Interviewer: The target is a thermonuclease family protein from Kaustia mangrovi.

Target sequence: MRLLDIDTPEIDSPRCDVEEDLGHLAAERLSRLIADRLVVIDRSGTHDRWGRPLVRLIVGDEDIGDILVREGLAVRWEPGREAWEARARHWCGDDWRAEE

Starting minibinder: QPPRLTDAAIEALLDEVERAVRDGTADPVPPEPDQPVPPGKLALRLRPDGEGFTLTVRYDNRGELRFPITRADAEAVHRYLAQ

The two are predicted to dock like this:
């Protein structure tokens, strides 16, 4: 399953060291948010292009995706190249292409 | 040891719990839930239990089943949630 409407920093193919570090921090934060807690799986009824169900995960009264965005560990996801480049600039700054 | 719970097996287990609750064969929900499960929703919890874990799967606030699982299977469930 995949979280609806958010994008976390890349760990496998990061565009910079900052993105990789934040990706690991986001994964650690998610693990702590769900540890020994009842996690509600709120299925949207839709799937991504790879066939993964798109869901929200709720712990307590809080959507985990909203927590990650609020804490700077994820951003809202939007389709398209311009949005993808904006996310790259968000994590890596204006010079993100130079590091590749 | 590779985990035995694939994503497909986890999905099938969630469906089985929903069916058990609808059929009245699941256990009752304890009286002190931290968060009520909204109508028609599934929820799960991984709780350490000895050297392994107990996986609780709840449907609605109507019923739940508990499954003793290995640490490797608990990691598979965690990855399923954390994709």
């Amino acid at each position: 399953m995949r979280l609806l409407d958010i994008d976390t920093p890349e760990i496998d193919s990061p565009r910079c060291d900052v993105e990789e570090d934040l990706g690991h921090l986001a994964a650690e934060r998610l693990s702590r948010l769900i540890a020994d807690r009842l996690v509600v799986i709120d299925r949207s009824g839709t799937h991504d292009r790879w066939g993964r169900p798109l869901v929200r995960l709720i712990v307590g009264d809080e959507d985990i995706g909203d927590i990650l965005v609020r804490e700077g560990l994820a951003v809202r996801w939007e389709p398209g190249r311009e949005a993808w480049e904006a996310r790259a600039r968000h994590w890596c700054g204006d010079d993100w292409r130079a590091e590749e | 040891q590779p985990p035995r719970l694939t994503d497909a097996a986890i999905e099938a287990l969630l469906d089985e719990v929903e069916r058990a609750v609808r059929d009245g064969t699941a256990d009752p929900v304890p009286p002190e839930p931290d968060q009520p499960v909204p109508p028609g929703k599934l929820a799960l919890r991984l709780r350490p239990d000895g050297e392994g874990f107990t996986l609780t799967v709840r449907y609605d606030n109507r019923g739940e089943l508990r499954f003793p699982i290995t640490r490797a299977d608990a990691e598979a469930v965690h990855r399923y949630l954390a994709q």

Designer: Every structure and every effect on binding here comes from computation, not experiment.

Interviewer: The first variant pairs Ala43Leu with Arg58Glu. The binder's Ala43 rests against the target's Leu38 and Val40, while its Arg58 grazes Leu38. Should these go into affinity maturation?

Designer: No; they are predicted to undermine binding. Leucine keeps alanine's partners, and glutamate makes no lasting contact. Neighbouring binder residue Arg45 loses some packing, but either replacement could be responsible.

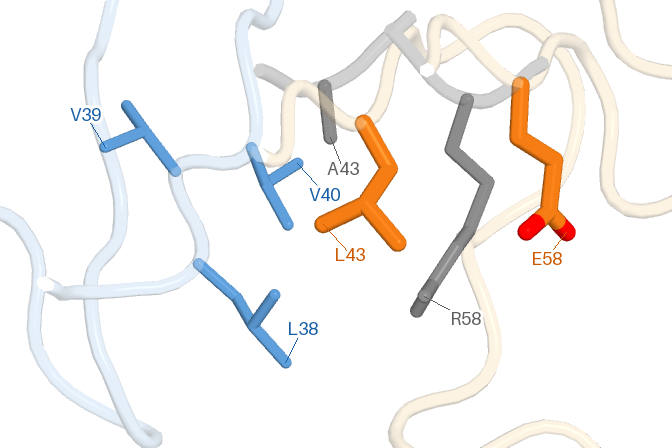
Ala43Leu and Arg58Glu near target Leu38, Val39 and Val40, with old side chains gray, new ones orange and target residues blue. These views use one predicted model apiece and draw its polar contacts as dashes; the text goes by what most predictions agree on, which may be fewer bonds.

Interviewer: Explain what Ala43Val does at that same spot.

Designer: It impairs predicted binding. Valine touches target Leu38 but loses Val40. Its branched side chain may fit less well where the binder's first strand pairs with the target.

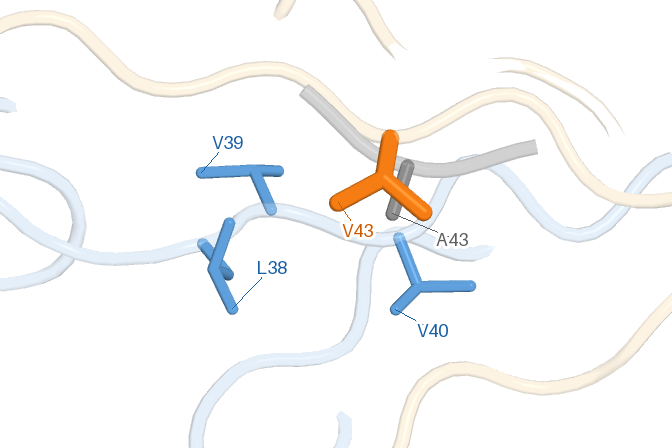
Ala43Val beside target Leu38, Val39 and Val40.

Interviewer: Leu81, in the binder's second helix, contacts target Ile34 and Leu57. Does Leu81Ile make binding less effective?

Designer: No; it is about equally effective in the model. Isoleucine keeps Ile34 and loses Leu57, so a similar hydrophobic side chain seems adequate. We retain leucine.

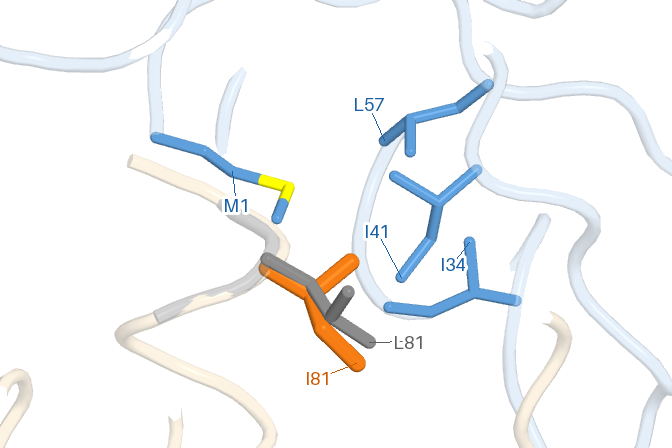
Leu81Ile with target Met1, Ile34, Ile41 and Leu57.

Interviewer: Say whether Ala43Leu alone, over target Leu38 and Val40, hurts or helps.

Designer: It hurts predicted binding. Leucine reaches no new partner, and binder Glu11 loses its salt bridge to target Arg43. Taken with valine, this suggests the site prefers a small residue.

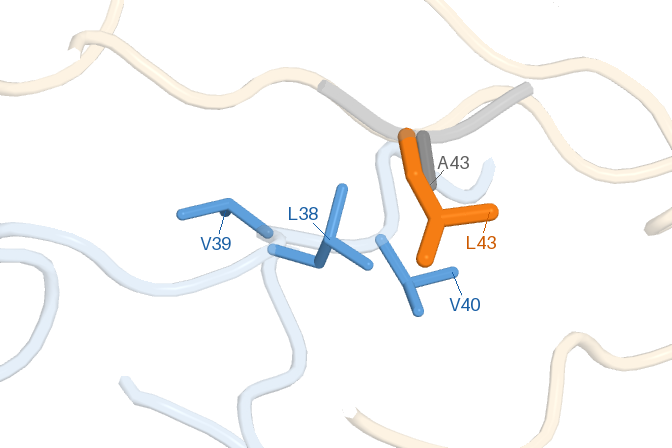
Ala43Leu beside target Leu38, Val39 and Val40.

Interviewer: The binder's Arg47 forms a salt bridge with target Asp36. Should Arg47His go forward?

Designer: It is optional; computed binding seems unaffected. Histidine hydrogen-bonds to Asp36, and binder Arg45 takes up a salt bridge there, which may compensate. Arg47 stays.

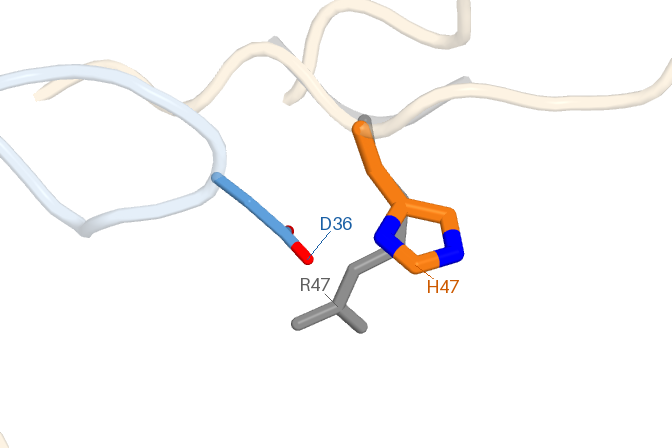
Arg47His next to target Asp36.

Interviewer: In the binder's second helix, Glu75 has no stable target contact and Ala82 touches target Leu30. What do Glu75Arg and Ala82Leu do together?

Designer: They enhance predicted binding, giving a new best design so far, and both carry forward. Arg75 makes no lasting contact, whereas Leu82 reaches target Thr8, Ala26, Ala27 and Leu30. Filling that largely hydrophobic pocket is the likely reason, although the replacements are not separated here.

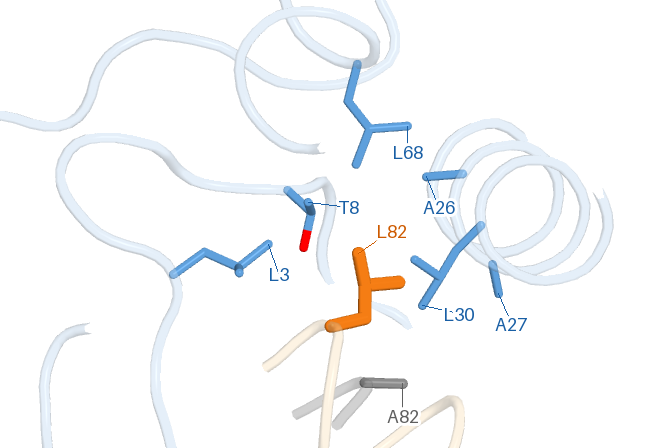
Ala82Leu among target Leu3, Thr8, Ala26, Ala27, Leu30 and Leu68.

Interviewer: Binder Glu11 now brushes target Met1, and Leu81 contacts target Leu57. Do Glu11Lys and Leu81Phe make binding less effective?

Designer: Yes, less effective by prediction. Lysine finds no stable partner. Phenylalanine reaches target Met1, Ile41 and Leu57, but binder Leu82 loses target Thr8. The ring may disturb its neighbour, or the charge reversal may be costly.

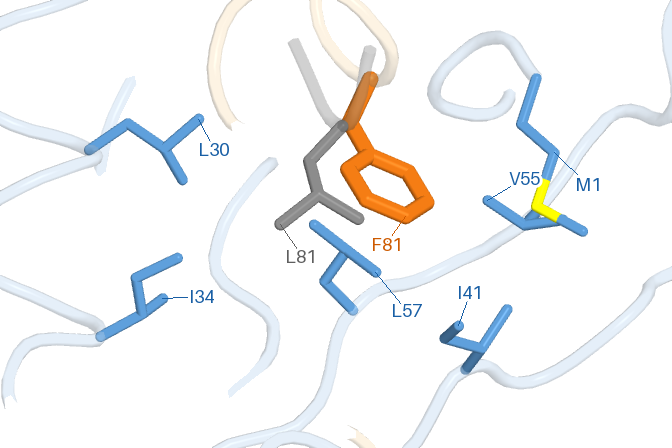
Leu81Phe with target Met1, Leu30, Ile34, Ile41, Val55 and Leu57.

Interviewer: Binder Leu42 hydrogen-bonds backbone to backbone with target Ile41, and Ala43 lies against target Leu38 and Val40. Do Leu42Met and Ala43Lys hurt or help?

Designer: They hurt predicted binding badly, leaving no reliable bound arrangement to inspect. A long, charged lysine would suit position 43 poorly if it needs something small, but methionine could contribute too.

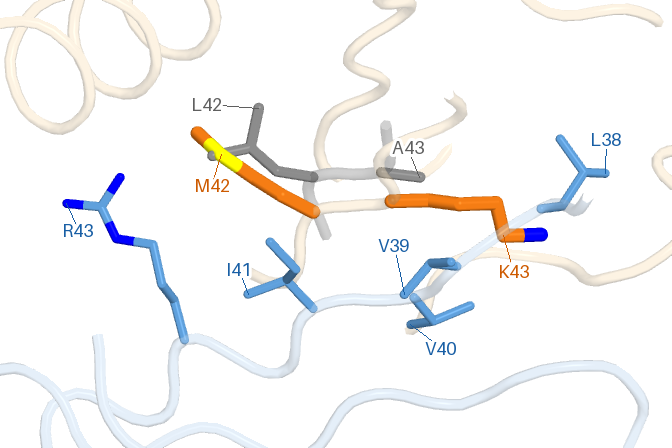
Leu42Met and Ala43Lys near target Leu38, Val39, Val40, Ile41 and Arg43.

Interviewer: Binder Leu44 makes a backbone hydrogen bond with target Val39. Should Leu44Phe go into affinity maturation?

Designer: Yes; it seems to boost computed binding, and it joins the best design so far. The backbone bond remains, and the ring settles against target Ile34, Val39 and Ile41. It probably fills this hydrophobic patch more completely than leucine.

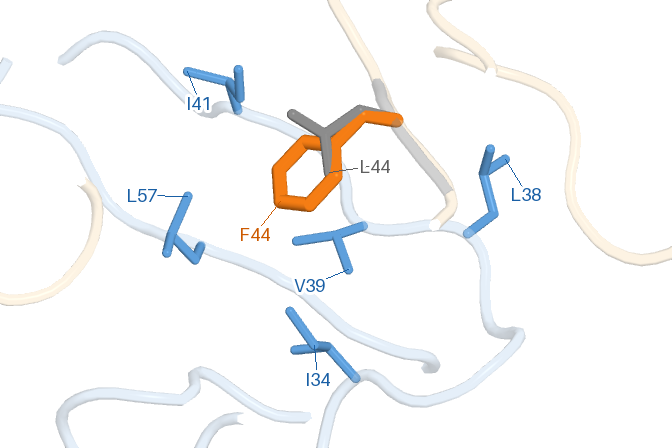
Leu44Phe with target Ile34, Leu38, Val39, Ile41 and Leu57.

Interviewer: Binder Glu18 forms a salt bridge with target Arg43, while Leu82 occupies its pocket and hydrogen-bonds through its backbone to target Thr8. Explain the effect of Glu18Asp with Leu82Lys.

Designer: They severely impair predicted binding, and the model cannot place the binder with confidence. Burying a charge in that pocket is a plausible cause, though the shorter aspartate might also miss Arg43.

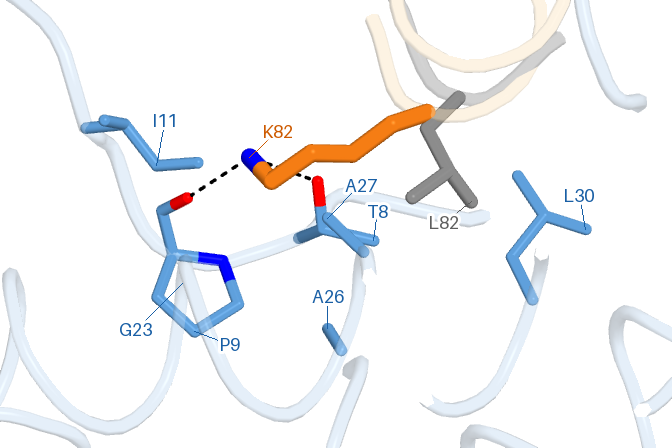
Leu82Lys near target Thr8, Pro9, Ile11, Gly23, Ala26, Ala27 and Leu30.

Interviewer: Take the binder's Leu42, backbone-bonded to target Ile41, and the pocket residue Leu82 again. Do Leu42Arg and Leu82Met weaken binding?

Designer: No; predicted binding is about the same, and neither is adopted. Arginine preserves the backbone bond despite approaching the like charge of target Arg43. Methionine still contacts target Thr8, Ala26 and Leu30, so another long hydrophobic side chain appears acceptable.

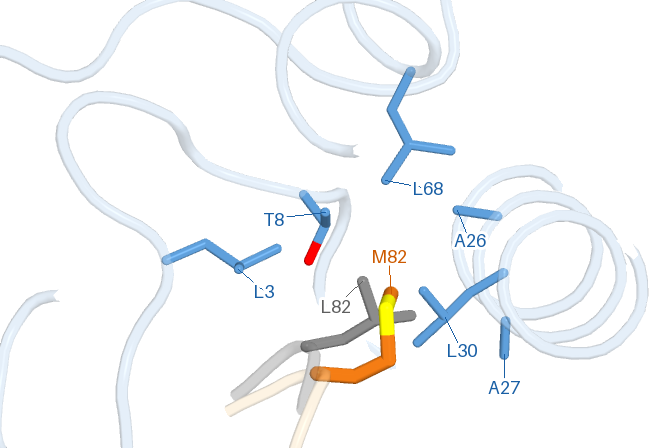
Leu82Met among target Leu3, Thr8, Ala26, Ala27, Leu30 and Leu68.

Interviewer: Binder Gln35 hydrogen-bonds to the backbone of target Gly60, and Phe44 covers target Ile34, Val39 and Ile41. Do Gln35Asn and Phe44Leu hurt or help?

Designer: They hurt, according to the prediction. The shorter asparagine loses the hydrogen bond, and leucine keeps only Val39. That agrees with the earlier preference for phenylalanine, though both losses may matter.

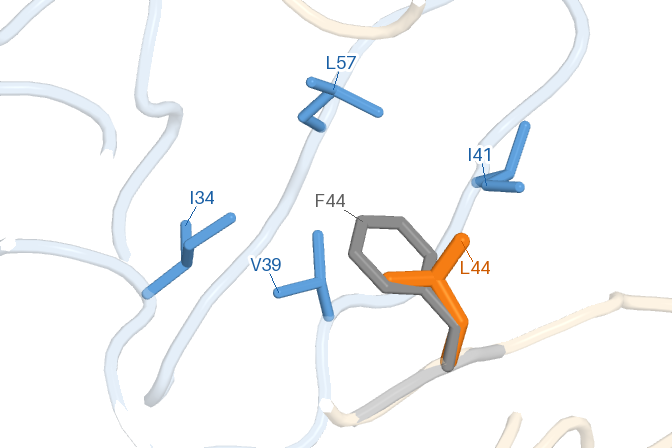
Phe44Leu with target Ile34, Val39, Ile41 and Leu57.

Interviewer: Binder Pro38 lies against target Val40, and Arg45 against target Asp36 and Arg37. Should Pro38Val and Arg45Asp go forward?

Designer: No; they seem to undermine modelled binding. Valine loses the contact, and aspartate only skims target Arg37 and Leu38. Lost packing at either site could explain it, as could an acid near target Asp36.

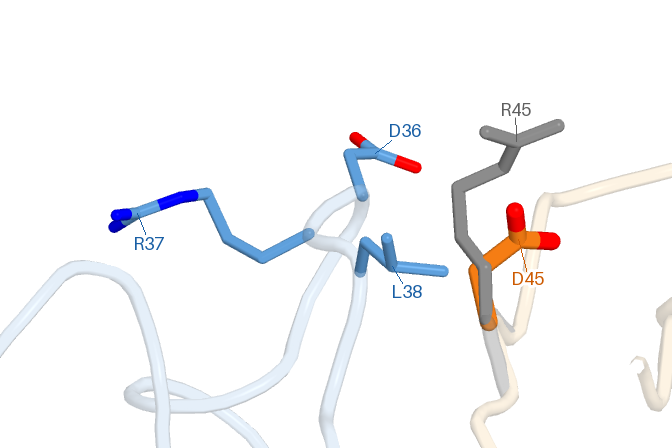
Arg45Asp beside target Asp36, Arg37 and Leu38.

Interviewer: Binder Leu14 grazes target Ile41, while Tyr80 touches target Met1 and hydrogen-bonds to its backbone. What do Leu14Trp and Tyr80Phe do?

Designer: They leave predicted binding essentially unchanged, so neither is kept. Tryptophan sits more firmly against Ile41, and phenylalanine retains Met1 without the hydrogen bond. The effects may cancel, or both may be small.

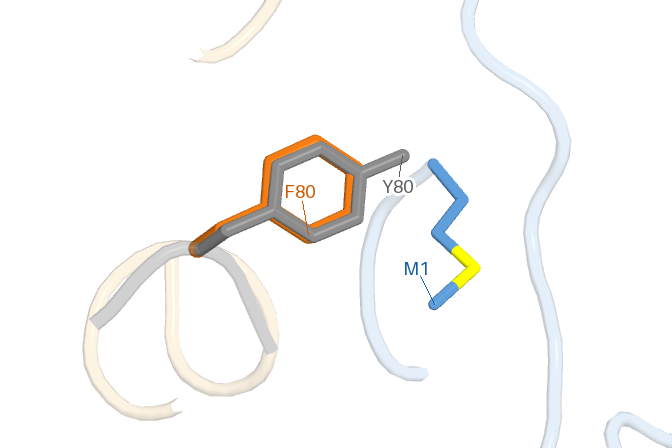
Tyr80Phe next to target Met1.

Interviewer: Binder Leu82 spans target Thr8, Ala26, Ala27 and Leu30. Does Leu82Val make binding less effective?

Designer: Yes, it is expected to. Valine touches only Leu30, as alanine did, and the backbone bond to Thr8 disappears. This single replacement suggests that the pocket needs reach as well as hydrophobicity.

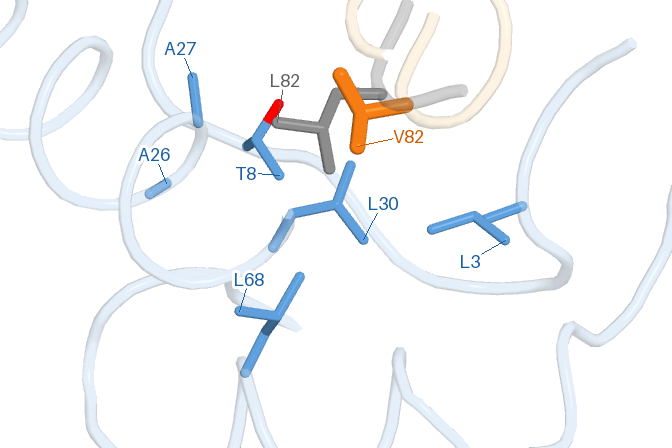
Leu82Val among target Leu3, Thr8, Ala26, Ala27, Leu30 and Leu68.

Interviewer: Binder Phe44 covers the patch of target Ile34, Val39 and Ile41, and Arg47 pairs with target Asp36. Do Phe44Tyr and Arg47Glu hurt or help?

Designer: They hurt predicted binding greatly. Tyrosine loses Ile34, and glutamate gives up the salt bridge. A hydroxyl in a hydrophobic patch and an acid facing Asp36 are both plausible penalties, and this variant cannot separate them.

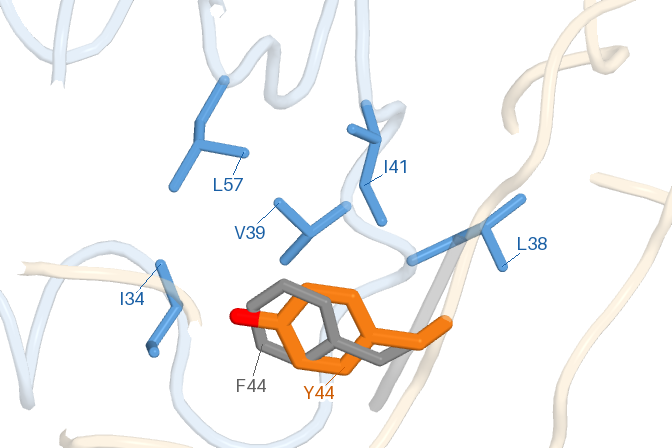
Phe44Tyr with target Ile34, Leu38, Val39, Ile41 and Leu57.

Interviewer: Binder Lys41 touches target Val40 and forms a salt bridge with Asp42, while His78 contacts target Leu30 and Ser31. Should Lys41His and His78Gly go forward?

Designer: Yes; they seem to boost predicted binding, and both are kept. His41 retains both partners, now hydrogen-bonding to Asp42, while Gly78 only skims the target's helix. Removing bulk might let the binder settle closer, but the contacts do not clearly explain the gain or assign it to either replacement.

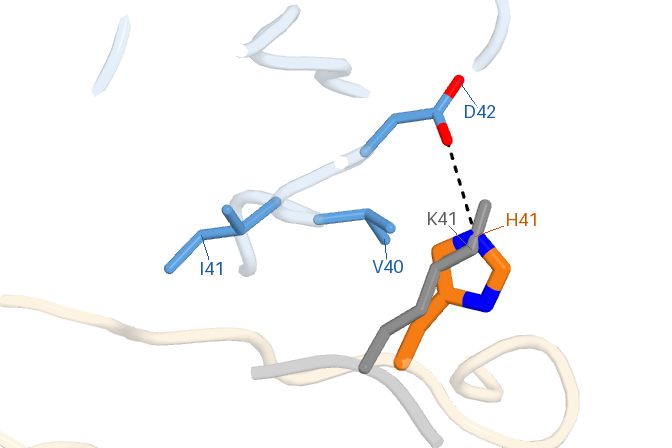
Lys41His beside target Val40, Ile41 and Asp42.

Interviewer: Which design is best overall?

Designer: That last variant, carrying Lys41His, Leu44Phe, Glu75Arg, His78Gly and Ala82Leu. It is predicted to bind far better than the start, with a confidently modelled interface.

Final sequence: QPPRLTDAAIEALLDEVERAVRDGTADPVPPEPDQPVPPGHLAFRLRPDGEGFTLTVRYDNRGELRFPITRADARAVGRYLLQ

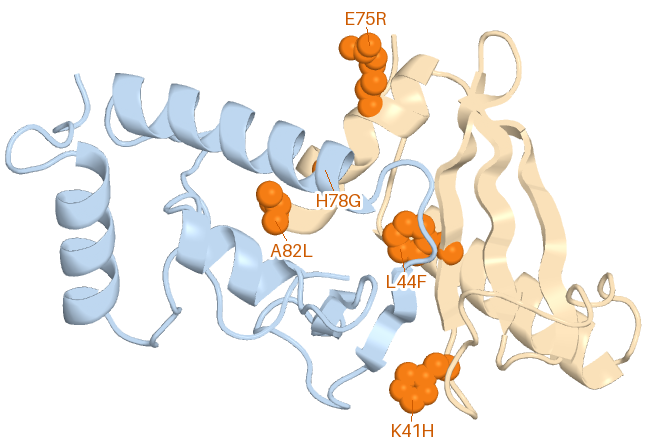
The final complex, with the target pale blue, the binder pale orange and side chains that differ from the start as orange spheres.

Interviewer: What does this target want from a binder?

Designer: The predictions favor a strand whose backbone, at binder positions 42, 44 and 46, pairs with target Ile41, Val39 and Asp36. Along it, they favor a small alanine at 43, phenylalanine at 44 over the hydrophobic patch, and arginine or histidine at 47 facing Asp36. On the second helix, position 81 accepts leucine or isoleucine, and 82 wants a long hydrophobic side chain, leucine or perhaps methionine, in the pocket by target Ala26 and Leu30. Histidine at 41 and glycine at 78 are favored as a pair.

The predictions argue against larger residues at 43 and short ones at 82. Less certainly, because these come with other replacements, they disfavor lysine at 82, tyrosine at 44, and acids at 45 or 47 near the target's Asp36.